# A helical minibinder against a methionine patch on a GNAT acetyltransferase

A methionine on one of the target's helices lay in the middle of this binding site, offering a flexible, nonpolar side chain between a cluster of hydrophobic residues and a small alanine- and glycine-rich turn. The target was an acetyltransferase (GNAT) domain-containing protein from Cognatishimia, and the binder was an 85-residue minibinder. All structures and outcomes described here were computed, and none came from an experiment.

Target sequence: MSAPIIRDATATDAEAISDVLVRSITELCSADHKNEPALLEGWLANKSPQHIRDMINAGAHMRVGVASGEIQSVGCYSSDGQIQLLYVAPEARGKGQSTALLESKEMELQAAGHSGISLVSSRTAESFYLARGWQLDGDRVACYSSDGQPMRKTLTPTKA

Starting binder sequence: MEVEIGKRYIDIFMPSWVPEEAVEEMKRASSKLAKEFGISLEIMKKGDRNVIRLEKSEDFSEEDEEFFERLREILTKVLVKEFMR

Modelled complex:
């Protein structure tokens, strides 16, 4: 069993990234969209390969986790220390993909001098972040069709 | 993003799926930065595309690299926000 390879996404990854997003949202995020067709359709409407290509070409910082030659996770973050998305393919859940992407981003932001990192968590992912040292950061906020839990983590200097 | 570069202007073409409201947000979020660097920032249309036009009274130079780095961060943040809607 090999650890996932984390690398920057390129525009040629757009189809695979779209596939991961669509499958992850559809199959793993039912607590959020409740399997209601209108909510799911609205959530997926802008997750096409072309939307993703445009994002990457505009300079969005996207990364992918690769295992067995296949993209199985995708993350995106802002330069100001916010994780904007983090998704894993259904078959890759529980195999360290999300952890590898998360830790890679934490280390990168820490090395760039950020003192903290933030995100808004789904109900499903909240315990995953808590287990990794994230803390609740205020009341739940409205997200598209549901709500999300703001969370933050303090970044400390790495050992020299 | 597709750009067109002149000596004293740069046109940044928005993807067609980006609504006009988001381009206006990009302008608002960038206005303080543009004034700080003495760069004019306006929205225009070229064909069916929304365009952010940047203009200077002097030639763009390497001294403007910080402006472009910070501008890119602002624009991509708004773009990702539209993507996550």
């Amino acid at each position: 069993m090999s650890a996932p390879i984390i690398r920057d996404a390129t525009a040629t990854d757009a189809e695979a990234i779209s596939d991961v997003l669509v499958r992850s949202i559809t199959e793993l995020c039912s607590a959020d969209h409740k399997n209601e067709p209108a909510l799911l359709e609205g959530w997926l409407a802008n997750k096409s390969p072309q939307h993703i290509r445009d994002m990457i070409n505009a300079g969005a910082h996207m990364r992918v986790g690769v295992a067995s030659g296949e993209i199985q996770s995708v993350g995106c973050y802002s330069s100001d220390g916010q994780i904007q998305l983090l998704y894993v393919a259904p078959e890759a859940r529980g195999k360290g993909q999300s952890t590898a992407l998360l830790e890679s981003k934490e280390m990168e932001l820490q090395a760039a001098g950020h003192s903290g990192i933030s995100l808004v968590s789904s109900r499903t992912a909240e315990s995953f972040y808590l287990a990794r040292g994230w803390q609740l950061d205020g009341d739940r906020v409205a997200c598209y069709s549901s709500d999300g839990q703001p969370m933050r983590k303090t970044l400390t200097p790495t050992k020299a | 993003m597709e750009v067109e570069i002149g000596k004293r202007y740069i046109d940044i073409f928005m993807p067609s799926w980006v609504p006009e409201e988001a381009v206006e947000e990009m302008k608002r979020a960038s206005s303080k930065l543009a004034k700080e660097f003495g760069i004019s920032l306006e929205i225009m249309k070229k064909g069916d595309r929304n365009v952010i036009r940047l203009e200077k009274s002097e030639d763009f130079s390497e001294e403007d690299e910080e402006f472009f780095e910070r501008l890119r961060e602002i624009l991509t943040k708004v773009l990702v926000k539209e993507f996550m809607r």

The methionine was the target's M55. In the starting model, binder residues L79, V80 and F83, all on helix 2, gathered around it. On the same helix, T76 lay against target A58 and K77 formed a salt bridge with target D80. Binder loop residues P15 and W17 met target D54, while the binder's M1 made a backbone hydrogen bond with target N57.

Each mutant was made from the baseline, meaning the best design up to that point, and compared with it. Replacements always refer to the binder.

## The face of helix 2

M1T/L79F/E82Q/F83E was predicted to impair binding. The mutant could not be placed reliably on the target, so only the old contacts offered clues. Binder F83 had reached target L21, N46, K47, I52, M55 and L85, and a charged glutamate would plausibly fit poorly in that largely nonpolar pocket. However, the other replacements also altered residues that contacted the target, so none could be singled out.

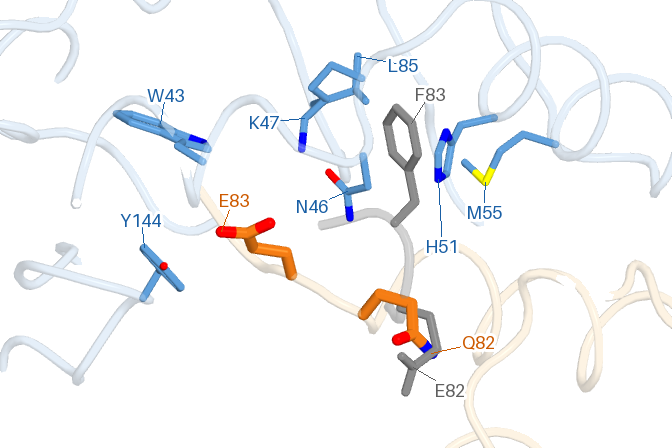
F83E and E82Q, laid onto the earlier design's pose near target N46, K47, M55 and L85, with old side chains in gray, new ones in orange and target residues in blue. Dashes in these pictures mark polar contacts in a single prediction; a bond that most other predictions lack is treated as absent in the text.

V80Q also ranked lower than the starting design. The binder's valine had rested against target M55 and Q84, whereas the glutamine mutant had no dependable binding mode. An amide needs hydrogen-bond partners when it leaves water, and the surface beside the methionine may have offered too few.

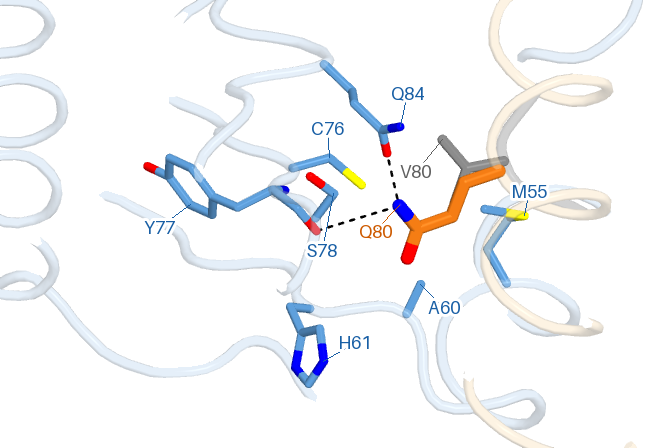
V80Q with target M55, A60, C76 and Q84.

T76V was expected to enhance affinity greatly, and it became the baseline. The threonine had touched target A58, while the valine settled against target G59 and A60. These two side chains have nearly the same shape, with a methyl group in valine where threonine has a hydroxyl. The likely benefit was a fully nonpolar surface against a turn whose small residues had no polar side chains to offer a hydroxyl.

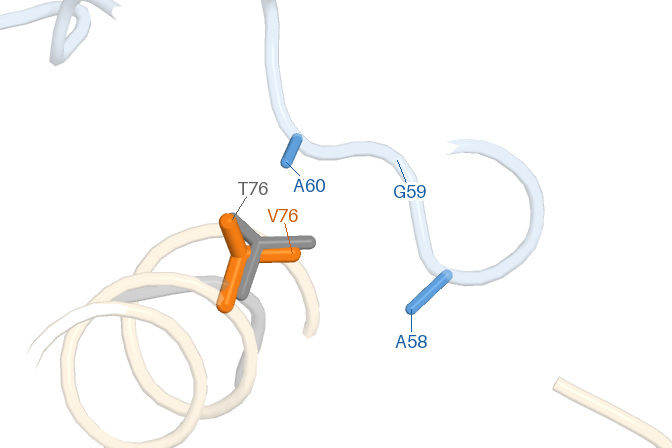
T76V beside target A58, G59 and A60.

E63S was predicted to be tolerated, leaving the ranking about the same, and was not kept. Neither side chain at this position of helix 2 made lasting contact with the target. Binder V80 picked up a contact with target C76, but this brought no evident benefit.

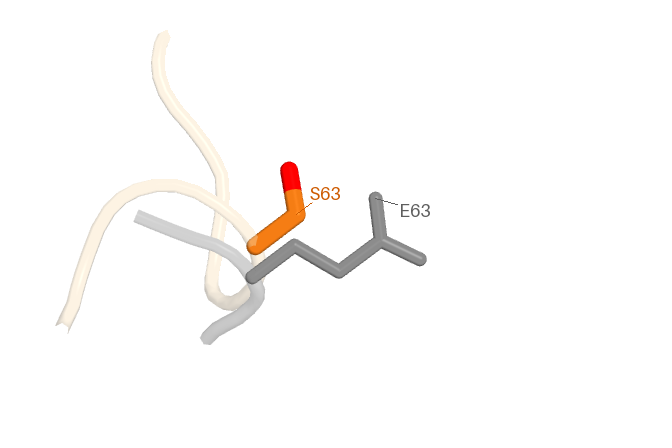
E63S, with no target residue close enough to be drawn.

## The binder's C-terminal end

E82N/F83L/M84Q/R85K was predicted to be severely damaging. Binder L83 stayed in the pocket but lost the phenylalanine's contacts with target L21 and H51, along with its backbone hydrogen bond to target N46. The new glutamine at binder position 84 gave up the methionine's contact with target L85 and instead hydrogen-bonded to the backbone of the target's own Q84.

Binder N82 preserved its backbone bond to target N46, and binder K85 leaned on target Y144, which the arginine had only grazed. Binder V80 shifted from target M55 to C76. The new contacts apparently failed to offset poorer hydrophobic filling, although the loss could not be assigned to one replacement.

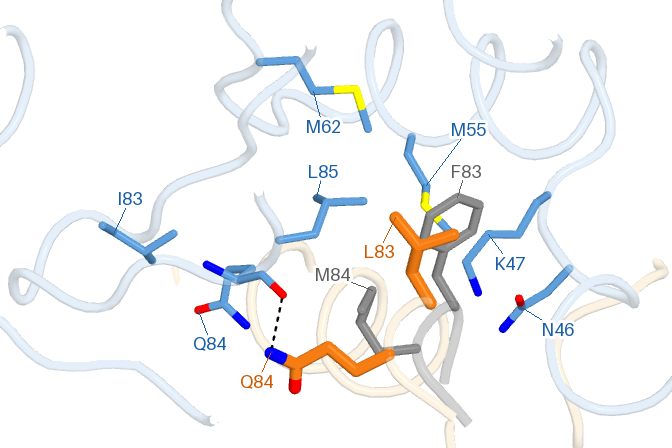
F83L and M84Q with target N46, K47, M55, Q84 and L85.

E82I was expected to give a weaker binder. The hydrogen bond to target N46 survived, as it used the binder's backbone. Elsewhere, binder M1 lost its bond to target N57 and binder F83 lost touch with target H51. Isoleucine, branched close to the backbone, may have suited the end of the helix less well than glutamate, but the local contacts did not explain the result.

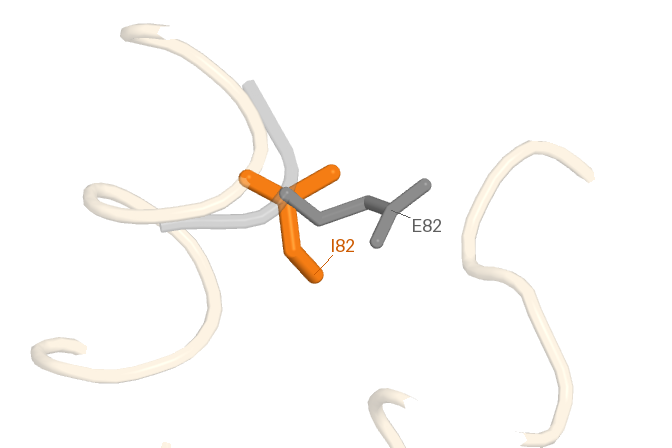
E82I, with no target residue near enough to appear.

W17Y/L79P/V80E/F83H ranked far lower, and its position on the target was uncertain. All the replaced residues had touched target M55, and binder W17 had also met target H51 and hydrogen-bonded to D54. Proline tends to break a helix, glutamate brought charge to a nonpolar patch, and histidine is smaller and more polar than phenylalanine. Any of these could have contributed.

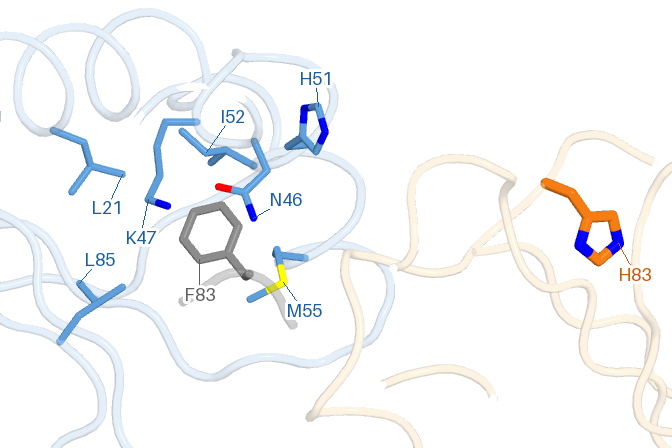
F83H, laid onto the earlier design's pose among target L21, N46, K47, H51, I52, M55 and L85.

## Around target M55 and the neighboring turn

S61G made no appreciable difference to predicted binding, so the baseline kept its serine. This binder loop position did not consistently touch the target with either residue. Glycine allows more backbone freedom, which seemed to matter little here.

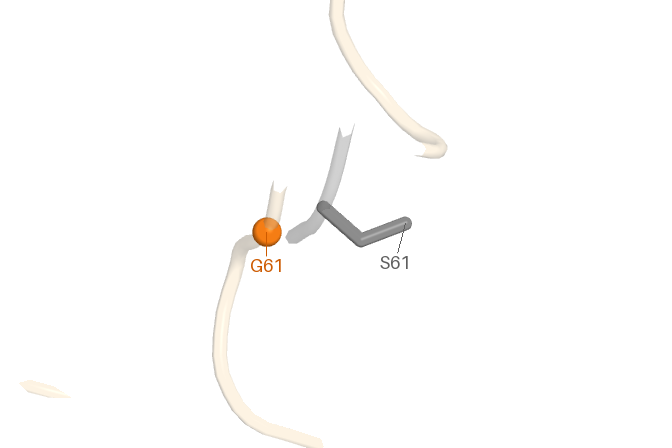
S61G, shown without target residues because none lies close enough.

L79R was predicted to impair binding severely. The binder's leucine had covered part of target M55, and with arginine no trustworthy arrangement of the complex emerged. Target D54 was nearby and might have seemed a partner for a positive charge. The result suggested instead that this position needed to present an uncharged, hydrophobic surface to the methionine.

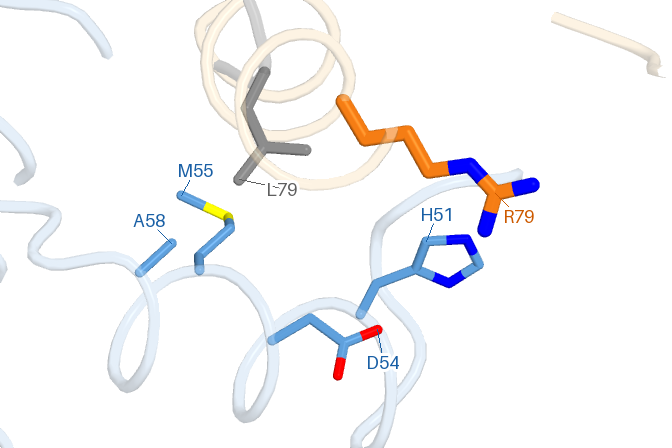
L79R near target H51, D54, M55 and A58.

V76L was expected to reduce affinity. The leucine retained the contacts with target G59 and A60 and added A58, while binder F83 gained a contact with target M62. Binder M1, however, lost its backbone bond to target N57. The larger side chain may have nudged the binder out of position against the shallow turn. Touching more residues did not amount to a better predicted fit.

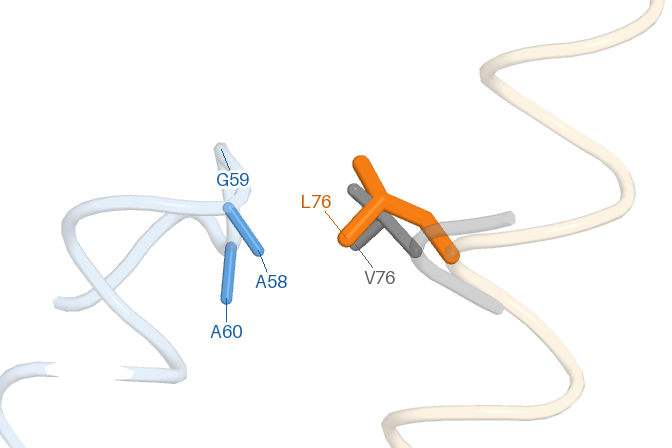
V76L against target A58, G59 and A60.

V80M was predicted to be tolerated but gave no clear gain, and the baseline stayed as it was. The methionine kept the valine's contacts with target M55 and Q84 and extended to target C76. Unlike the glutamine tried earlier, it added length while remaining nonpolar, which probably explained why it was accommodated.

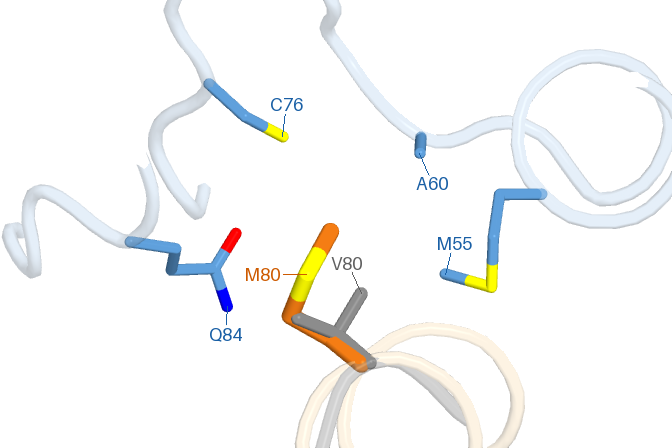
V80M with target M55, A60, C76 and Q84.

I12V/K77Y/L79R/V80M was expected to be a much weaker binder, and no convincing complex was obtained. Binder I12, on a strand, had not been a regular contact, while K77Y removed the charge needed for the salt bridge to target D80. L79R was the leading suspect, since it had been severely damaging alone on this same baseline, where V80M had been neutral.

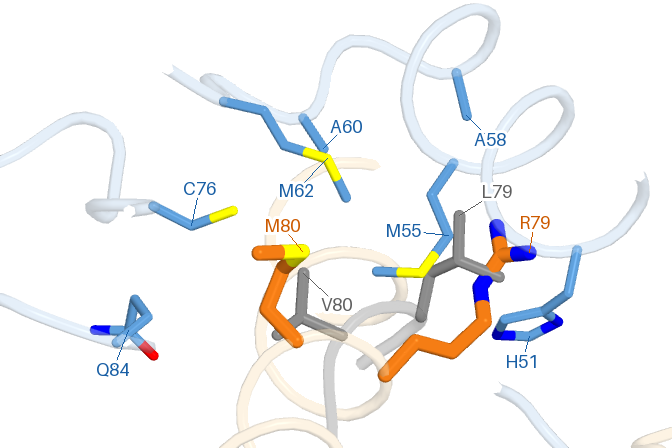
V80M and L79R near target H51, M55, A58 and C76.

## Helix 2 and the flanking loops

M14I/S61G/L79M/R85K was predicted to improve binding, and all four replacements were carried forward. Binder M79 kept the leucine's contact with target M55 and also reached A58. Binder K85 formed a backbone-to-backbone hydrogen bond with target S145, whereas the arginine had only brushed target Y144. Binder F83 lost its contact with target H51.

Binder positions 14 and 61 stayed clear of the target, and S61G had been neutral alone. A flexible methionine fitting along the target helix and a better-anchored tail were both reasonable explanations, but this mutant could not separate them.

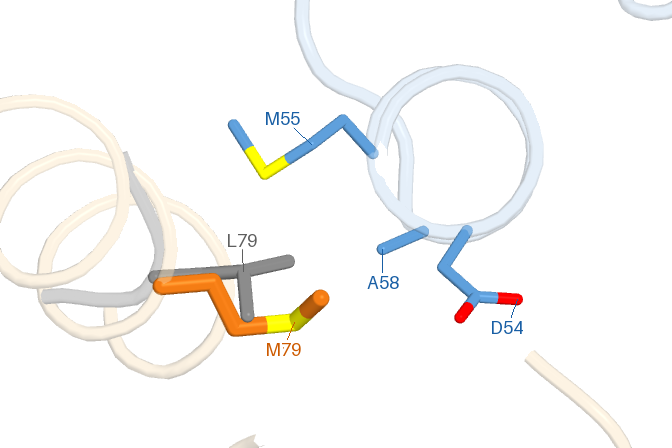
L79M beside target D54, M55 and A58.

P15H/W17R/V80L/M84I ranked far below the new baseline and could not be modelled in a reliable position. Binder P15 and W17 had covered target D54, with the tryptophan also reaching H51 and M55. Binder M84 had met target Q84, L85 and Y144 and made a backbone bond to Y144, while V80 had touched target M55 and Q84. Arginine might pair with an aspartate, but it could hardly reproduce tryptophan's broad aromatic face. That was only one possible cause, since the loop and helix changed together.

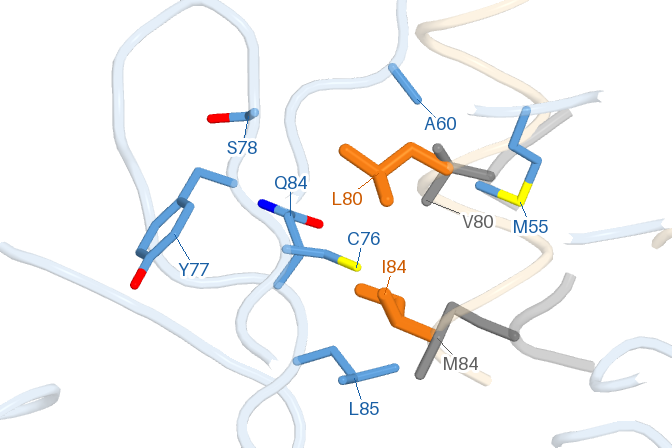
V80L and M84I with target M55, C76, Q84 and L85.

V80M, made this time on the baseline containing M79 and K85, was predicted to be advantageous and was kept. As before, the methionine added target C76 to the contacts with M55 and Q84. Binder R72 now touched target A58, while binder M84 lost its packing against target L85 and Y144.

The local contacts matched those of the earlier, neutral attempt, so they did not explain the difference. The neighboring M79 or the altered tail may have let the helix sit differently. A replacement that was neutral in one background could evidently rank higher in another.

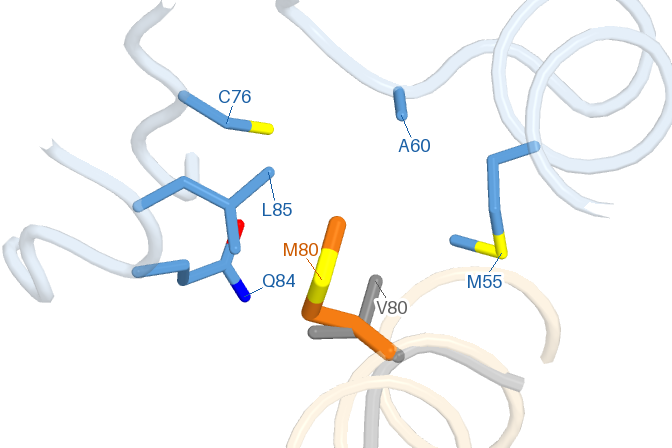
V80M among target M55, A60, C76, Q84 and L85.

E73P/V76I/K77L/F83L was predicted to reduce affinity and was not kept. Binder L83 retained the backbone bonds to target N46 and K47 and touched H51 and M55, but no longer reached L21, I52 or L85. Binder L77 lost the salt bridge to target D80 and only skimmed target Q82 and Q84. Binder I76 matched the valine's contacts, and P73 lost a faint contact with target S79 while placing a proline within the helix. An underfilled pocket, the missing charge pair and helix strain could all have played a part.

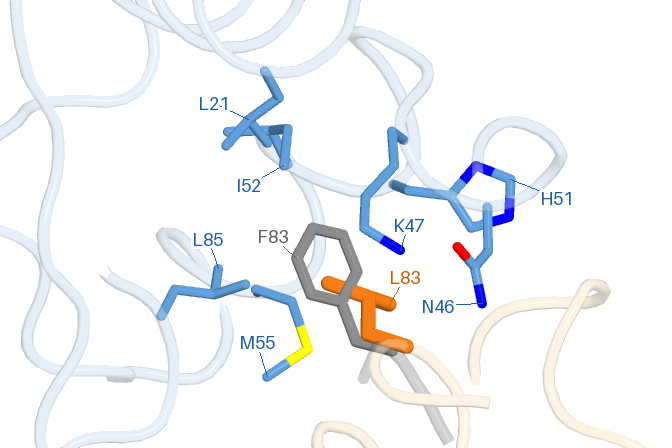
F83L with target L21, N46, K47, H51, I52, M55 and L85.

## What the target wanted from a binder

The best design carried M14I/S61G/T76V/L79M/V80M/R85K. It ranked far higher than the starting design, and its interface was predicted with confidence.

Final binder sequence: MEVEIGKRYIDIFIPSWVPEEAVEEMKRASSKLAKEFGISLEIMKKGDRNVIRLEKSEDFGEEDEEFFERLREILVKVMMKEFMK

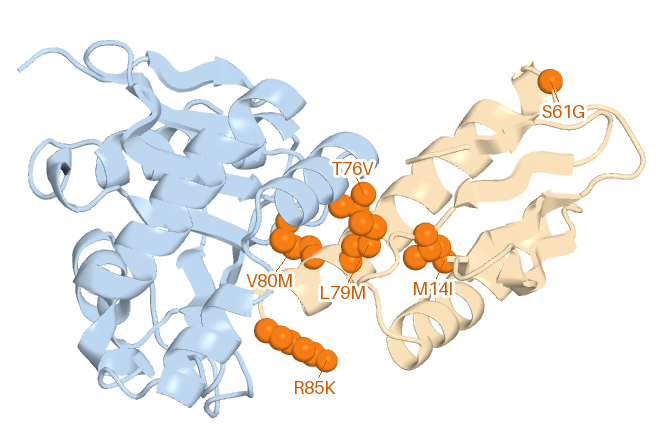
The whole final complex, with the target in pale blue, the binder in pale orange and side chains that differ from the start as orange spheres.

The predictions favored a hydrophobic face on helix 2, fitted around target M55. Binder position 76 did best with a compact, nonpolar valine against the target's A58, G59 and A60, where both threonine and the larger leucine ranked lower. Binder positions 79 and 80 suited flexible nonpolar side chains, with methionine at both in the best design. The gain at 79 was never isolated, and the gain at 80 depended on the background.

The models also favored keeping binder F83 in the pocket formed by target L21, I52, M55 and L85, binder W17 against target H51, D54 and M55, and binder K77 paired with target D80. Every mutant that replaced one of these ranked lower, though always with other changes present. Backbone hydrogen bonds secured the edges, from binder M1 to target N57, from E82 and F83 to target N46 and K47, and from M84 and K85 to target Y144 and S145.

The clearest things to avoid, according to the predictions, were arginine at binder position 79, glutamine at 80, leucine at 76 and isoleucine at 82. Proline within helix 2 appeared only in combinations that ranked lower, while the replacements tried alone at 61 and 63 mattered little. Overall, the predictions favored nonpolar side chains sized to each part of the patch, with charges kept at its rim.